Redesigning an antibody Fv against a Desulfobacter sulfur relay protein

The starting design is an antibody Fv that sits against a largely helical, positively charged face of its target, a TusE/DsrC/DsvC family sulfur relay protein from Desulfobacter. All structures and binding effects here are computed, and none is measured.

Target: MATLEFNGKTFEIDEDGFLLDYNMYNEEWVKYVQTQEGIDEMTDEHWKLVEVLQDYYEKNGIAPMVRVLSKLTKFKLKHIYELFPSGPGKGACKMAGLPKPTGCV

Starting design: VH: EVKLLESGGGLVQPGGSLKLSCAASGFDIDDYDMNWVRQAPGKGLEWIGEIRKGGTKINYTPSLKDKFIISRDNAKNTLYLQMIKVRSEDTALYYCVREGSDGYGLASWGQGTLVTVSA VL: QAVVTQESALTTSPGETVTLTCRSSTGAGMEDVLVNWVQEKPDHLFTGLIGGTDTRLPGVPARFSGSLIGDKAALTITGAQTEDEAIYFCALDLKKGTVFGGGTKLTVL

Predicted structure:
């Protein structure tokens, strides 16, 4: 359990850098993870992944499995790794503010 | 009706080059991920690579990256595979494969074109 | 790169249910990858059966289904028919590309 400061905002994170409280998700969290991923510009495809993950989590209480995420977005695993170099779990789920997933890793 | 017709195979000497074609009909190749797959005699299938719908990205099996060039001509509705400095291990049937309508699955296959690399 | 393992051969009878399996050498959970199933009939007639692990492709008979069983992907043929005698390949959509298994020859007697 640790704290992170970025652009004047404080975040509580787990040992793998995931938000402990989904409700702390905000614009600065996205910028932080964007920096960590090395993403130059957030595109519509990046936001599609984030928004699909958030919608699924809000409805179901857990992150989707990769195959479910792939079907919902129509992005194959290769494409998800192109968008988020750390992958669907450590990249996309983390940016979406989800807790460390058991199914999205 | 979806149809894929490979052509351009034949006998080629080691070190030579060859360009394979896949003529598509019944759909627009720009709307689908298109793949090349090969099968050597008595062997299983090997994925060579893909060109993503819209022409935005080309991916190869890492060990094959310098041996092949995938391209397409949307006006001719044709997918291509350029083979570079062929070796005997490149002897195989070469298949053009279209992904399923939802962007996944190896749905539709051509009949294949045979490439034989012989001295 | 992962090695994808399938049974080399299986035999079934018309009307029986048969399950073909597909696993990665790493033992990584199949929940984390997309699995495709492809049928090869003589002479080199290939048809896609399943995409996205469990989605039947258009025109594929309802007796074919895809699923996960433990650490393996599975293709189940419920009520096998003599025309189902073929070679079945699985293929994993991985980070760096698609990797095929060695294929399972299914004999229907």
């Amino acid at each position: 359990m640790a704290t992170l400061e970025f652009n004047g905002k404080t975040f509580e994170i787990d040992e793998d850098g995931f938000l402990l409280d989904y409700n702390m998700y905000n614009e600065e969290w996205v910028k932080y993870v964007q920096t960590q991923e090395g993403i130059d510009e957030m595109t519509d495809e990046h936001w599609k992944l984030v928004e699909v993950l958030q919608d699924y989590y809000e409805k179901n209480g857990i992150a989707p499995m990769v195959r479910v995420l792939s079907k919902l977005t129509k992005f194959k695993l290769k494409h998800i790794y192109e968008l988020f170099p750390s992958g669907p779990g450590k990249g996309a789920c983390k940016m979406a503010g989800l807790p460390k997933p058991t199914g999205c890793v | 009706e979806v149809k894929l017709l490979e052509s351009g195979g034949g006998l080629v000497q080691p070190g030579g080059s060859l360009k394979l074609s896949c003529a598509a009909s019944g759909f627009d190749i720009d709307d689908y991920d298109m793949n090349w797959v090969r099968q050597a005699p008595g062997k299983g299938l090997e994925w060579i690579g893909e060109i993503r719908k819209g022409g935005t990205k080309i991916n190869y099996t890492p060990s094959l990256k310098d041996k092949f060039i995938i391209s397409r001509d949307n006006a001719k509705n044709t997918l291509y595979l350029q083979m570079i400095k062929v070796r005997s291990e490149d002897t195989a049937l070469y298949y053009c494969v279209r992904e399923g309508s939802d962007g996944y699955g190896l749905a539709s296959w051509g009949q294949g074109t045979l490439v034989t690399v012989s001295a | 790169q992962a090695v994808v393992t399938q049974e080399s051969a299986l035999t079934t009878s018309p009307g029986e249910t048969v399950t073909l399996t597909c696993r990665s050498s790493t033992g990584a959970g199949m929940e984390d990858v997309l699995v495709n199933w492809v049928q090869e009939k003589p002479d080199h007639l290939f048809t896609g059966l399943i995409g996205g692990t469990d989605t039947r492709l258009p025109g594929v008979p309802a007796r074919f289904s895809g699923s996960l069983i433990g650490d393996k992907a599975a293709l189940t043929i419920t009520g096998a028919q003599t025309e189902d005698e073929a070679i079945y390949f699985c293929a994993l959509d991985l980070k760096k590309g698609t990797v095929f298994g060695g294929g399972t020859k299914l004999t229907v007697l």

Numbering runs sequentially along each chain, and residues without a chain label belong to the target. Heavy-chain Asp33, Glu50 and Glu99 form salt bridges with Lys76, in a target loop, and heavy-chain Glu50 also reaches Lys78. Heavy-chain Arg52 and Lys57 pair with Glu82. Light-chain Asp54 bridges Arg67 and Lys71, while light-chain Glu31, Leu34 and Lys95 rest against Met65, Arg67 and Tyr81, respectively. Each design is built on the running best and compared with it.

Problem. What happens when heavy-chain p.Gly103Arg joins light-chain p.Asp32Ala and p.Asp54Leu?

Solution. Predicted binding is weaker, so the starting design stays. Heavy-chain Arg103 gains a hydrogen bond to the Lys74 backbone, and light-chain Ala32 meets Cys104. But light-chain Leu54, in CDR-L2, can only lean on Arg67, where aspartate bridged both Arg67 and Lys71. That lost charge pairing may outweigh the gains.

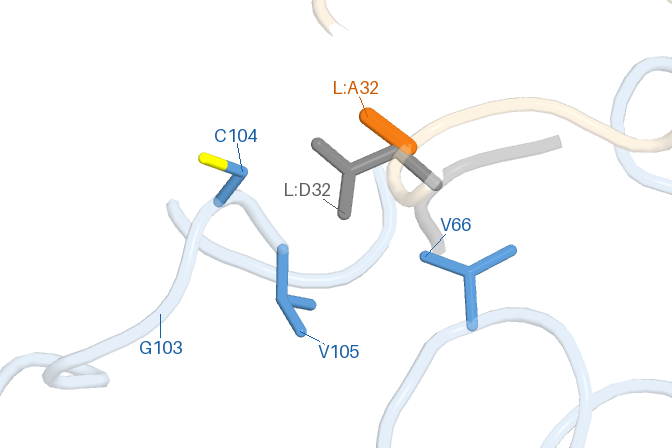
Light-chain p.Asp32Ala near target Val66, Cys104 and Val105, with the old side chain gray, the new one orange and target residues blue. Dashes in these pictures mark polar contacts in a single prediction; the text follows the consensus of the predictions, so the two can differ.

Problem. How does heavy-chain p.Tyr104Leu fare with light-chain p.Asp32Glu and p.Asp93Glu?

Solution. Predicted binding is stronger, and this becomes the running best. Heavy-chain position 104 gives up its contact with Lys71, and light-chain position 32 stays peripheral. In CDR-L3, light-chain Asp93 only grazed the target, whereas Glu93 lies against Leu77 and Lys78 and hydrogen-bonds to their backbone. The extra methylene plausibly supplies the reach, though this design cannot apportion credit.

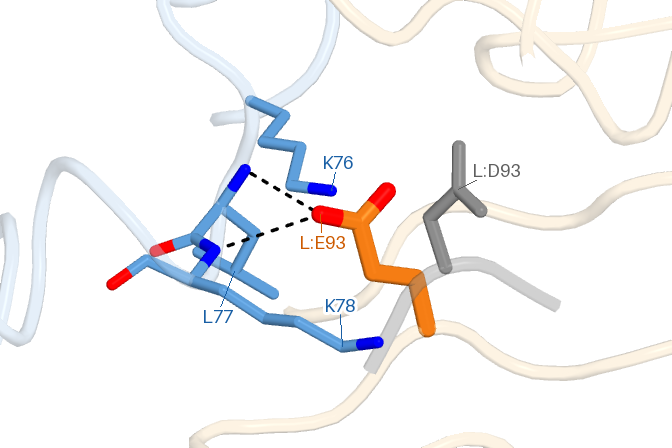
Light-chain p.Asp93Glu beside target Lys76, Leu77 and Lys78.

Problem. What follows from light-chain p.Thr53Arg and p.Glu93Asn?

Solution. The pair makes predicted binding much weaker and is dropped. Light-chain Arg53 still touches Arg67, as threonine did, but now sets positive charge against positive charge. The short, neutral light-chain Asn93 loses the backbone hydrogen bonds, and heavy-chain Glu50 loses its salt bridges. Either substitution could be costly.

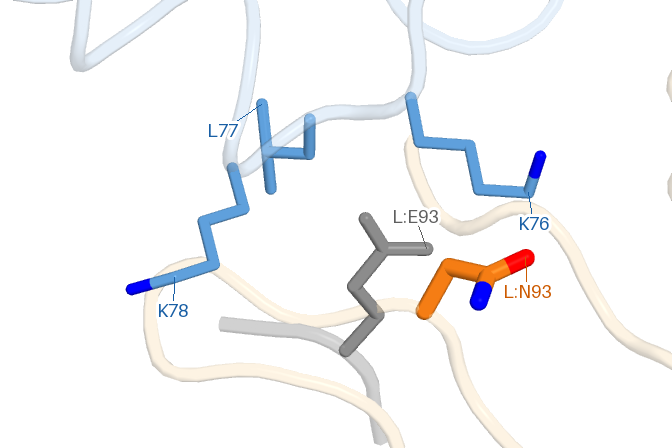
Light-chain p.Glu93Asn with target Lys76, Leu77 and Lys78.

Problem. What do two valines do, heavy-chain p.Glu50Val and light-chain p.Lys96Val?

Solution. Predicted binding is far weaker, and neither is kept. The complex cannot be modelled reliably, so the new contacts are unknown. Light-chain Lys96 only brushed Lys78, but heavy-chain Glu50, in CDR-H2, paired with Lys76 and Lys78. Valine cannot offset those charges, making that substitution the likelier cause.

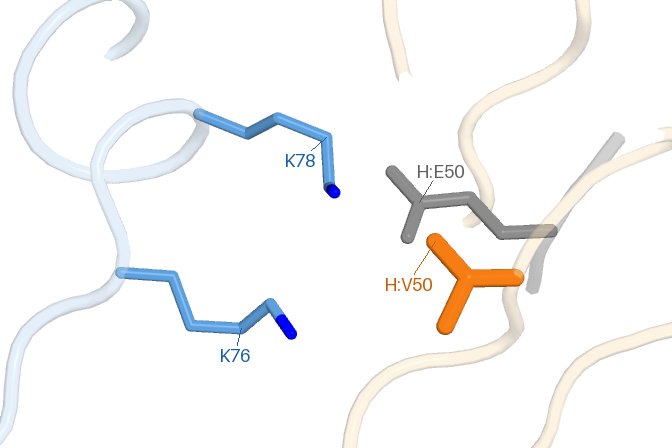
Heavy-chain p.Glu50Val with target Lys76 and Lys78.

Problem. Does heavy-chain p.Asp28Thr, in CDR-H1, make a difference?

Solution. Predicted binding is essentially unchanged, and the running best stands. Neither residue keeps up a contact with the target, so this negative charge seems too remote to matter.

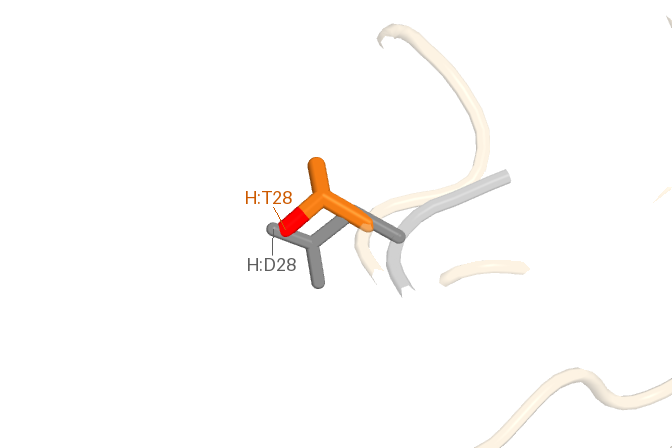
Heavy-chain p.Asp28Thr, with no target residue close enough to draw.

Problem. What is the effect of light-chain p.Gly97His, in CDR-L3?

Solution. The result is stronger predicted binding and a new running best. Glycine and histidine both merely skim Lys78, so the contacts do not explain the gain. Replacing a flexible glycine might steady the loop.

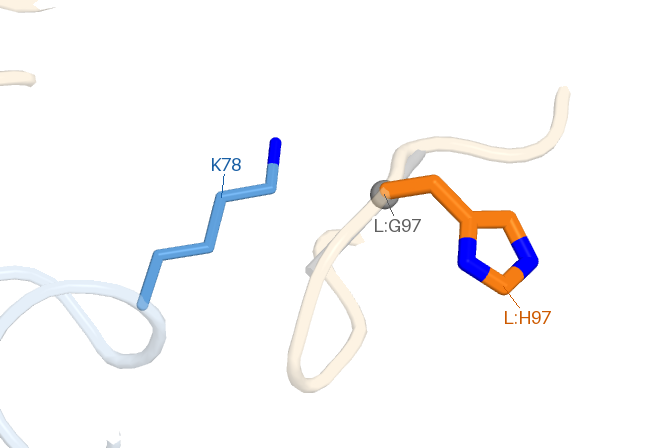
Light-chain p.Gly97His near target Lys78.

Problem. Where do heavy-chain p.Lys57Ile and p.Glu99Asp lead, together with light-chain p.Leu94Arg?

Solution. They lead to much weaker predicted binding and are set aside. The contacts hardly change: heavy-chain position 57 still meets Glu82, heavy-chain position 99 still bridges Lys76, and light-chain position 94 stays at the fringe of Leu77 and Lys78. A shorter acid might strain its bridge, or the arginine might be repelled by Lys78, but both ideas are conjecture.

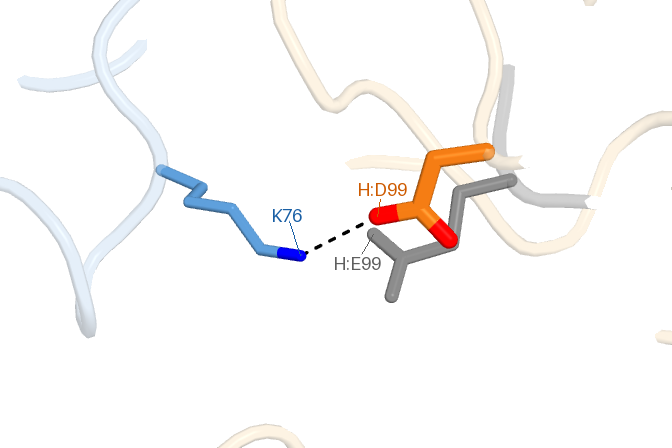
Heavy-chain p.Glu99Asp beside target Lys76.

Problem. What comes of heavy-chain p.Arg52Tyr and p.Asp102Gln with light-chain p.Thr98Ser?

Solution. Predicted binding is far weaker, leaving the running best in place. No dependable pose emerges. Beforehand, heavy-chain Arg52 bridged Glu82, heavy-chain Asp102 lay against Lys74, and light-chain Thr98 hydrogen-bonded to Lys78. Removing charges that complement the target is a reasonable suspect, with no single substitution isolated.

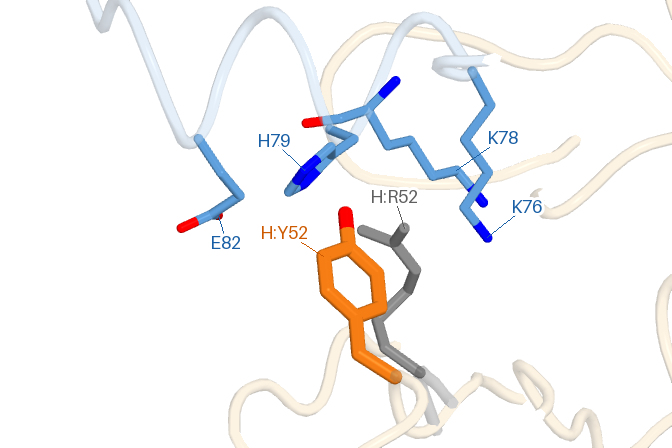
Heavy-chain p.Arg52Tyr among target Lys76, Lys78, His79 and Glu82.

Problem. How does the interface respond to heavy-chain p.Glu50Trp and light-chain p.Asp54Glu?

Solution. With these, predicted binding is much weaker, and both are discarded. Heavy-chain Trp50 touches Lys78 but cannot make glutamate's bridges to it and Lys76. Light-chain Glu54 holds Arg67 while letting go of Lys71. Heavy-chain Arg52 finds Glu45 and His79, apparently too little to repay the lost pairings.

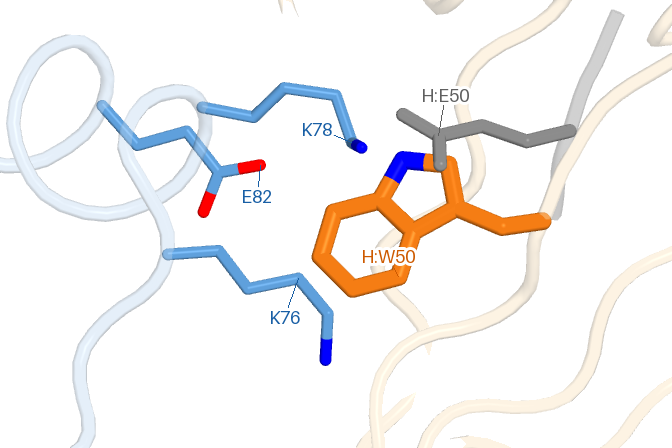
Heavy-chain p.Glu50Trp with target Lys76, Lys78 and Glu82.

Problem. What does heavy-chain p.Lys57Ile do alone?

Solution. Predicted binding stays about level, and the substitution is not adopted. Isoleucine rests against Glu82 as lysine did, so this CDR-H2 charge seems dispensable. The earlier loss in the design containing it therefore points to heavy-chain p.Glu99Asp, light-chain p.Leu94Arg or the combination.

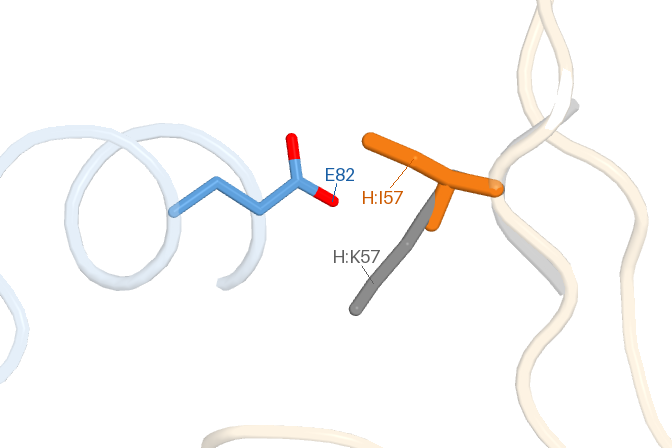
Heavy-chain p.Lys57Ile next to target Glu82.

Problem. What do light-chain p.Ala28Ile and p.Lys96Ser bring?

Solution. Together they give stronger predicted binding and are carried forward. Light-chain position 28, in CDR-L1, stays off the target, and light-chain position 96 still only grazes Lys78. However, light-chain Leu34 gains contact with Ser70 and Lys76. Better seating of that leucine could help, as could removing a positive charge near Lys78.

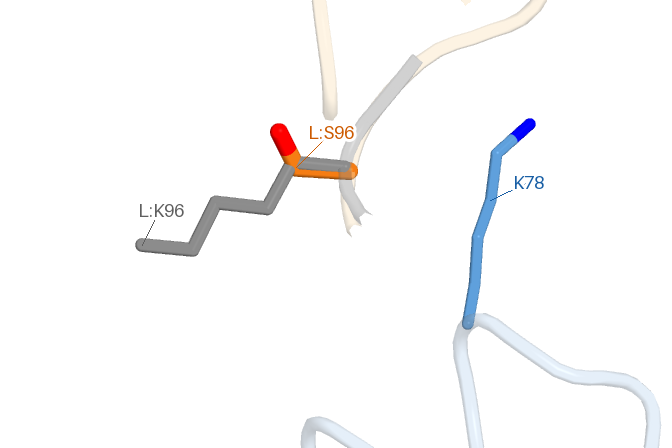
Light-chain p.Lys96Ser near target Lys78.

Problem. What if heavy-chain p.Leu104Tyr and light-chain p.Glu32Asp and p.Glu93Asp restore the starting residues?

Solution. Predicted binding becomes much weaker, so the running best is retained. Heavy-chain Tyr104 makes only glancing contacts, and light-chain Asp32 loses glutamate's contact with Val105. Light-chain Asp93 gains a salt bridge to Lys78 but gives up the backbone hydrogen bond there and the close fit along Lys76 to Lys78. Shortening the acids seems to loosen the interface.

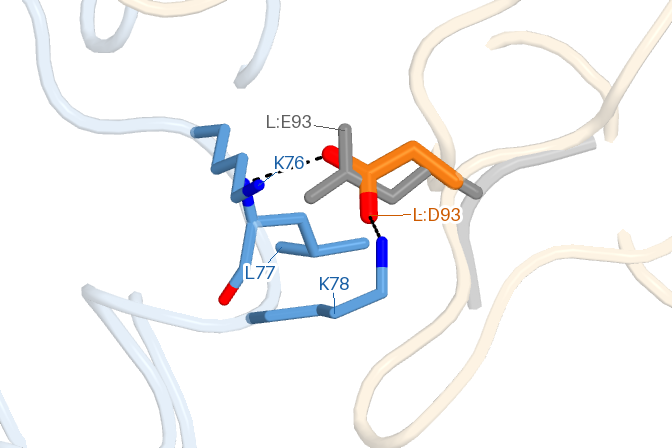
Light-chain p.Glu93Asp beside target Lys76, Leu77 and Lys78.

Problem. How do heavy-chain p.Arg52Pro and p.Lys57Ser fare with light-chain p.Leu34Val?

Solution. None is kept, as predicted binding is far weaker. Heavy-chain Pro52 loses arginine's bridge to Glu82, which heavy-chain position 57 only skims before and after. Light-chain Leu34, in CDR-L1, nestled among Val66, Arg67, Ser70, Lys76 and Leu77, whereas the shorter valine scarcely reaches the first two. Light-chain Glu93 also slips off Leu77. Lost charge pairing and lost bulk may both contribute.

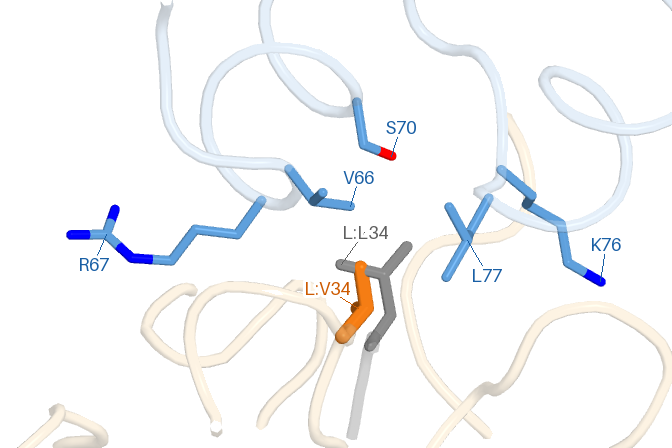
Light-chain p.Leu34Val among target Val66, Arg67, Ser70, Lys76 and Leu77.

Problem. What follows from heavy-chain p.Gly100Asn, in CDR-H3?

Solution. Weaker predicted binding follows, and glycine stays. Neither residue engages the target, and heavy-chain Leu104 even gains contact with Ser70 and Lys76, so the contacts leave the loss unexplained. The loop may prefer glycine's backbone freedom.

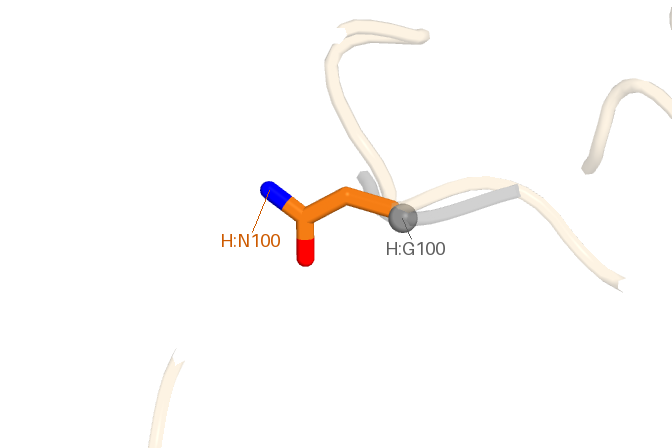
Heavy-chain p.Gly100Asn, with no target residue within drawing range.

Problem. What about light-chain p.Gly52His, in CDR-L2?

Solution. Predicted binding is weaker, and the design is passed over. Glycine brushed Arg67, and histidine adds only faint contact with Ser70 and Lys76. The contacts offer no clear cause, though the ring may be awkward to accommodate.

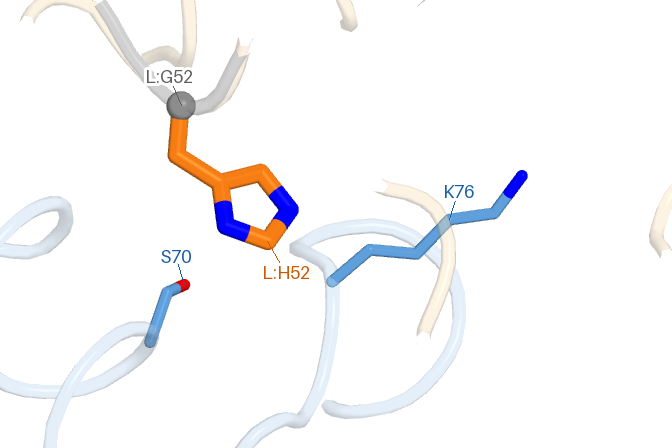
Light-chain p.Gly52His near target Ser70 and Lys76.

Problem. What results from light-chain p.Asp54Pro and p.Ser96Gly?

Solution. Predicted binding is much weaker, and the running best holds. The variant's placement is too uncertain to read contacts from. Light-chain Ser96 was marginal beside Lys78, while light-chain Asp54 bridged Arg67 and Lys71, which proline cannot do. That is the likelier loss, although either substitution could reshape its loop.

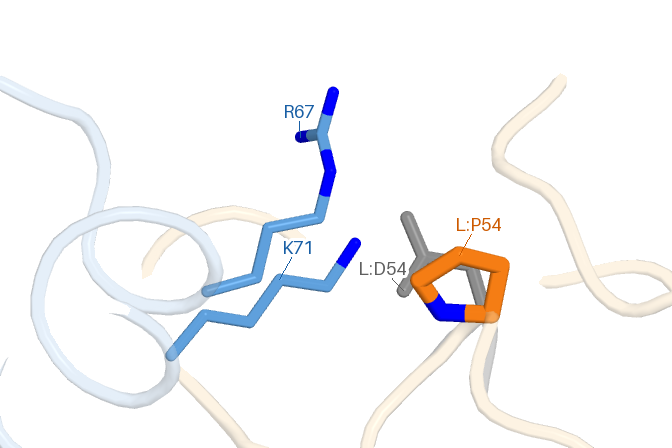
Light-chain p.Asp54Pro, laid onto the earlier design's pose, with target Arg67 and Lys71.

Problem. What does light-chain p.Glu93Asp do by itself?

Solution. It is enough to make predicted binding far weaker, so glutamate remains. Aspartate keeps the hydrogen bond to the Leu77 backbone and bridges Lys78, but loses the Lys78 backbone bond and the snug fit along Lys76 to Lys78. Heavy-chain Glu50 also releases Lys78. Since the charge is the same, side-chain length appears decisive.

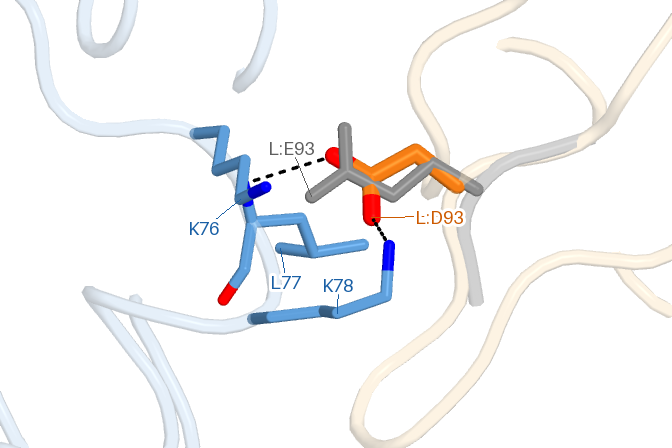
Light-chain p.Glu93Asp with target Lys76, Leu77 and Lys78.

Problem. What is the effect of light-chain p.Thr98Asp, in CDR-L3?

Solution. Predicted binding is stronger, and this becomes the running best. Threonine's hydrogen bond to Lys78 turns into a salt bridge, and heavy-chain Trp47, in the framework, settles against the same lysine. Heavy-chain Glu50 again gives up its Lys78 bridge, so that pairing seems replaceable. Here Lys78 gains an acidic partner while light-chain Glu93 keeps its hold, which probably explains the benefit.

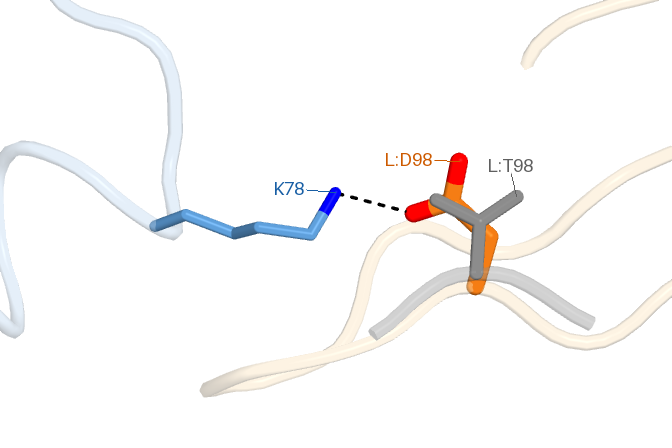
Light-chain p.Thr98Asp beside target Lys78.

That design is the best overall, with a confidently modelled interface and far stronger predicted binding than the start. It carries heavy-chain p.Tyr104Leu and light-chain p.Ala28Ile, p.Asp32Glu, p.Asp93Glu, p.Lys96Ser, p.Gly97His and p.Thr98Asp.

Final design: VH: EVKLLESGGGLVQPGGSLKLSCAASGFDIDDYDMNWVRQAPGKGLEWIGEIRKGGTKINYTPSLKDKFIISRDNAKNTLYLQMIKVRSEDTALYYCVREGSDGLGLASWGQGTLVTVSA VL: QAVVTQESALTTSPGETVTLTCRSSTGIGMEEVLVNWVQEKPDHLFTGLIGGTDTRLPGVPARFSGSLIGDKAALTITGAQTEDEAIYFCALELKSHDVFGGGTKLTVL

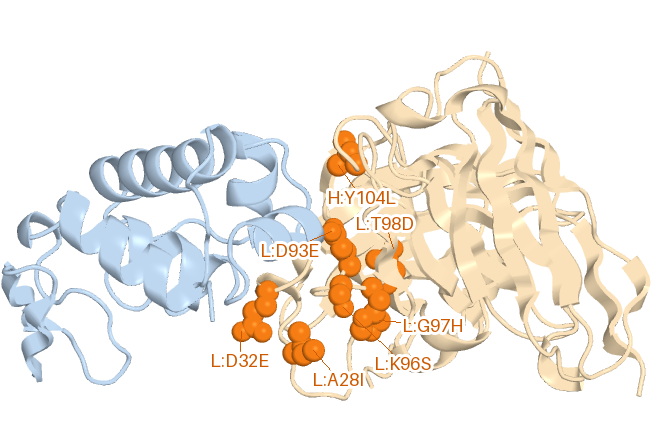
The whole final complex, with the target pale blue, the binder pale orange and side chains that differ from the start as orange spheres.

What does this target want from a binder? The predictions favor well-placed acids facing its basic residues: heavy-chain Asp33, Glu50 and Glu99 around Lys76, light-chain Asp98 at Lys78, and light-chain Asp54 across Arg67 and Lys71. The clearest preference is for glutamate at light-chain position 93, long enough to lie along Leu77 and Lys78 and bond to their backbone. The predictions also favor keeping light-chain Leu34 as a hydrophobic contact near Val66 and Leu77, and heavy-chain Arg52 opposite Glu82, although these, like heavy-chain Glu50 and Glu99 and light-chain Asp54, are only changed alongside other residues.

In the loops, the predictions favor histidine over glycine at light-chain position 97, and glycine at heavy-chain position 100 and light-chain position 52. They argue against stripping or shortening the central acids and, less directly, against adding positive charge near Arg67 or Lys78.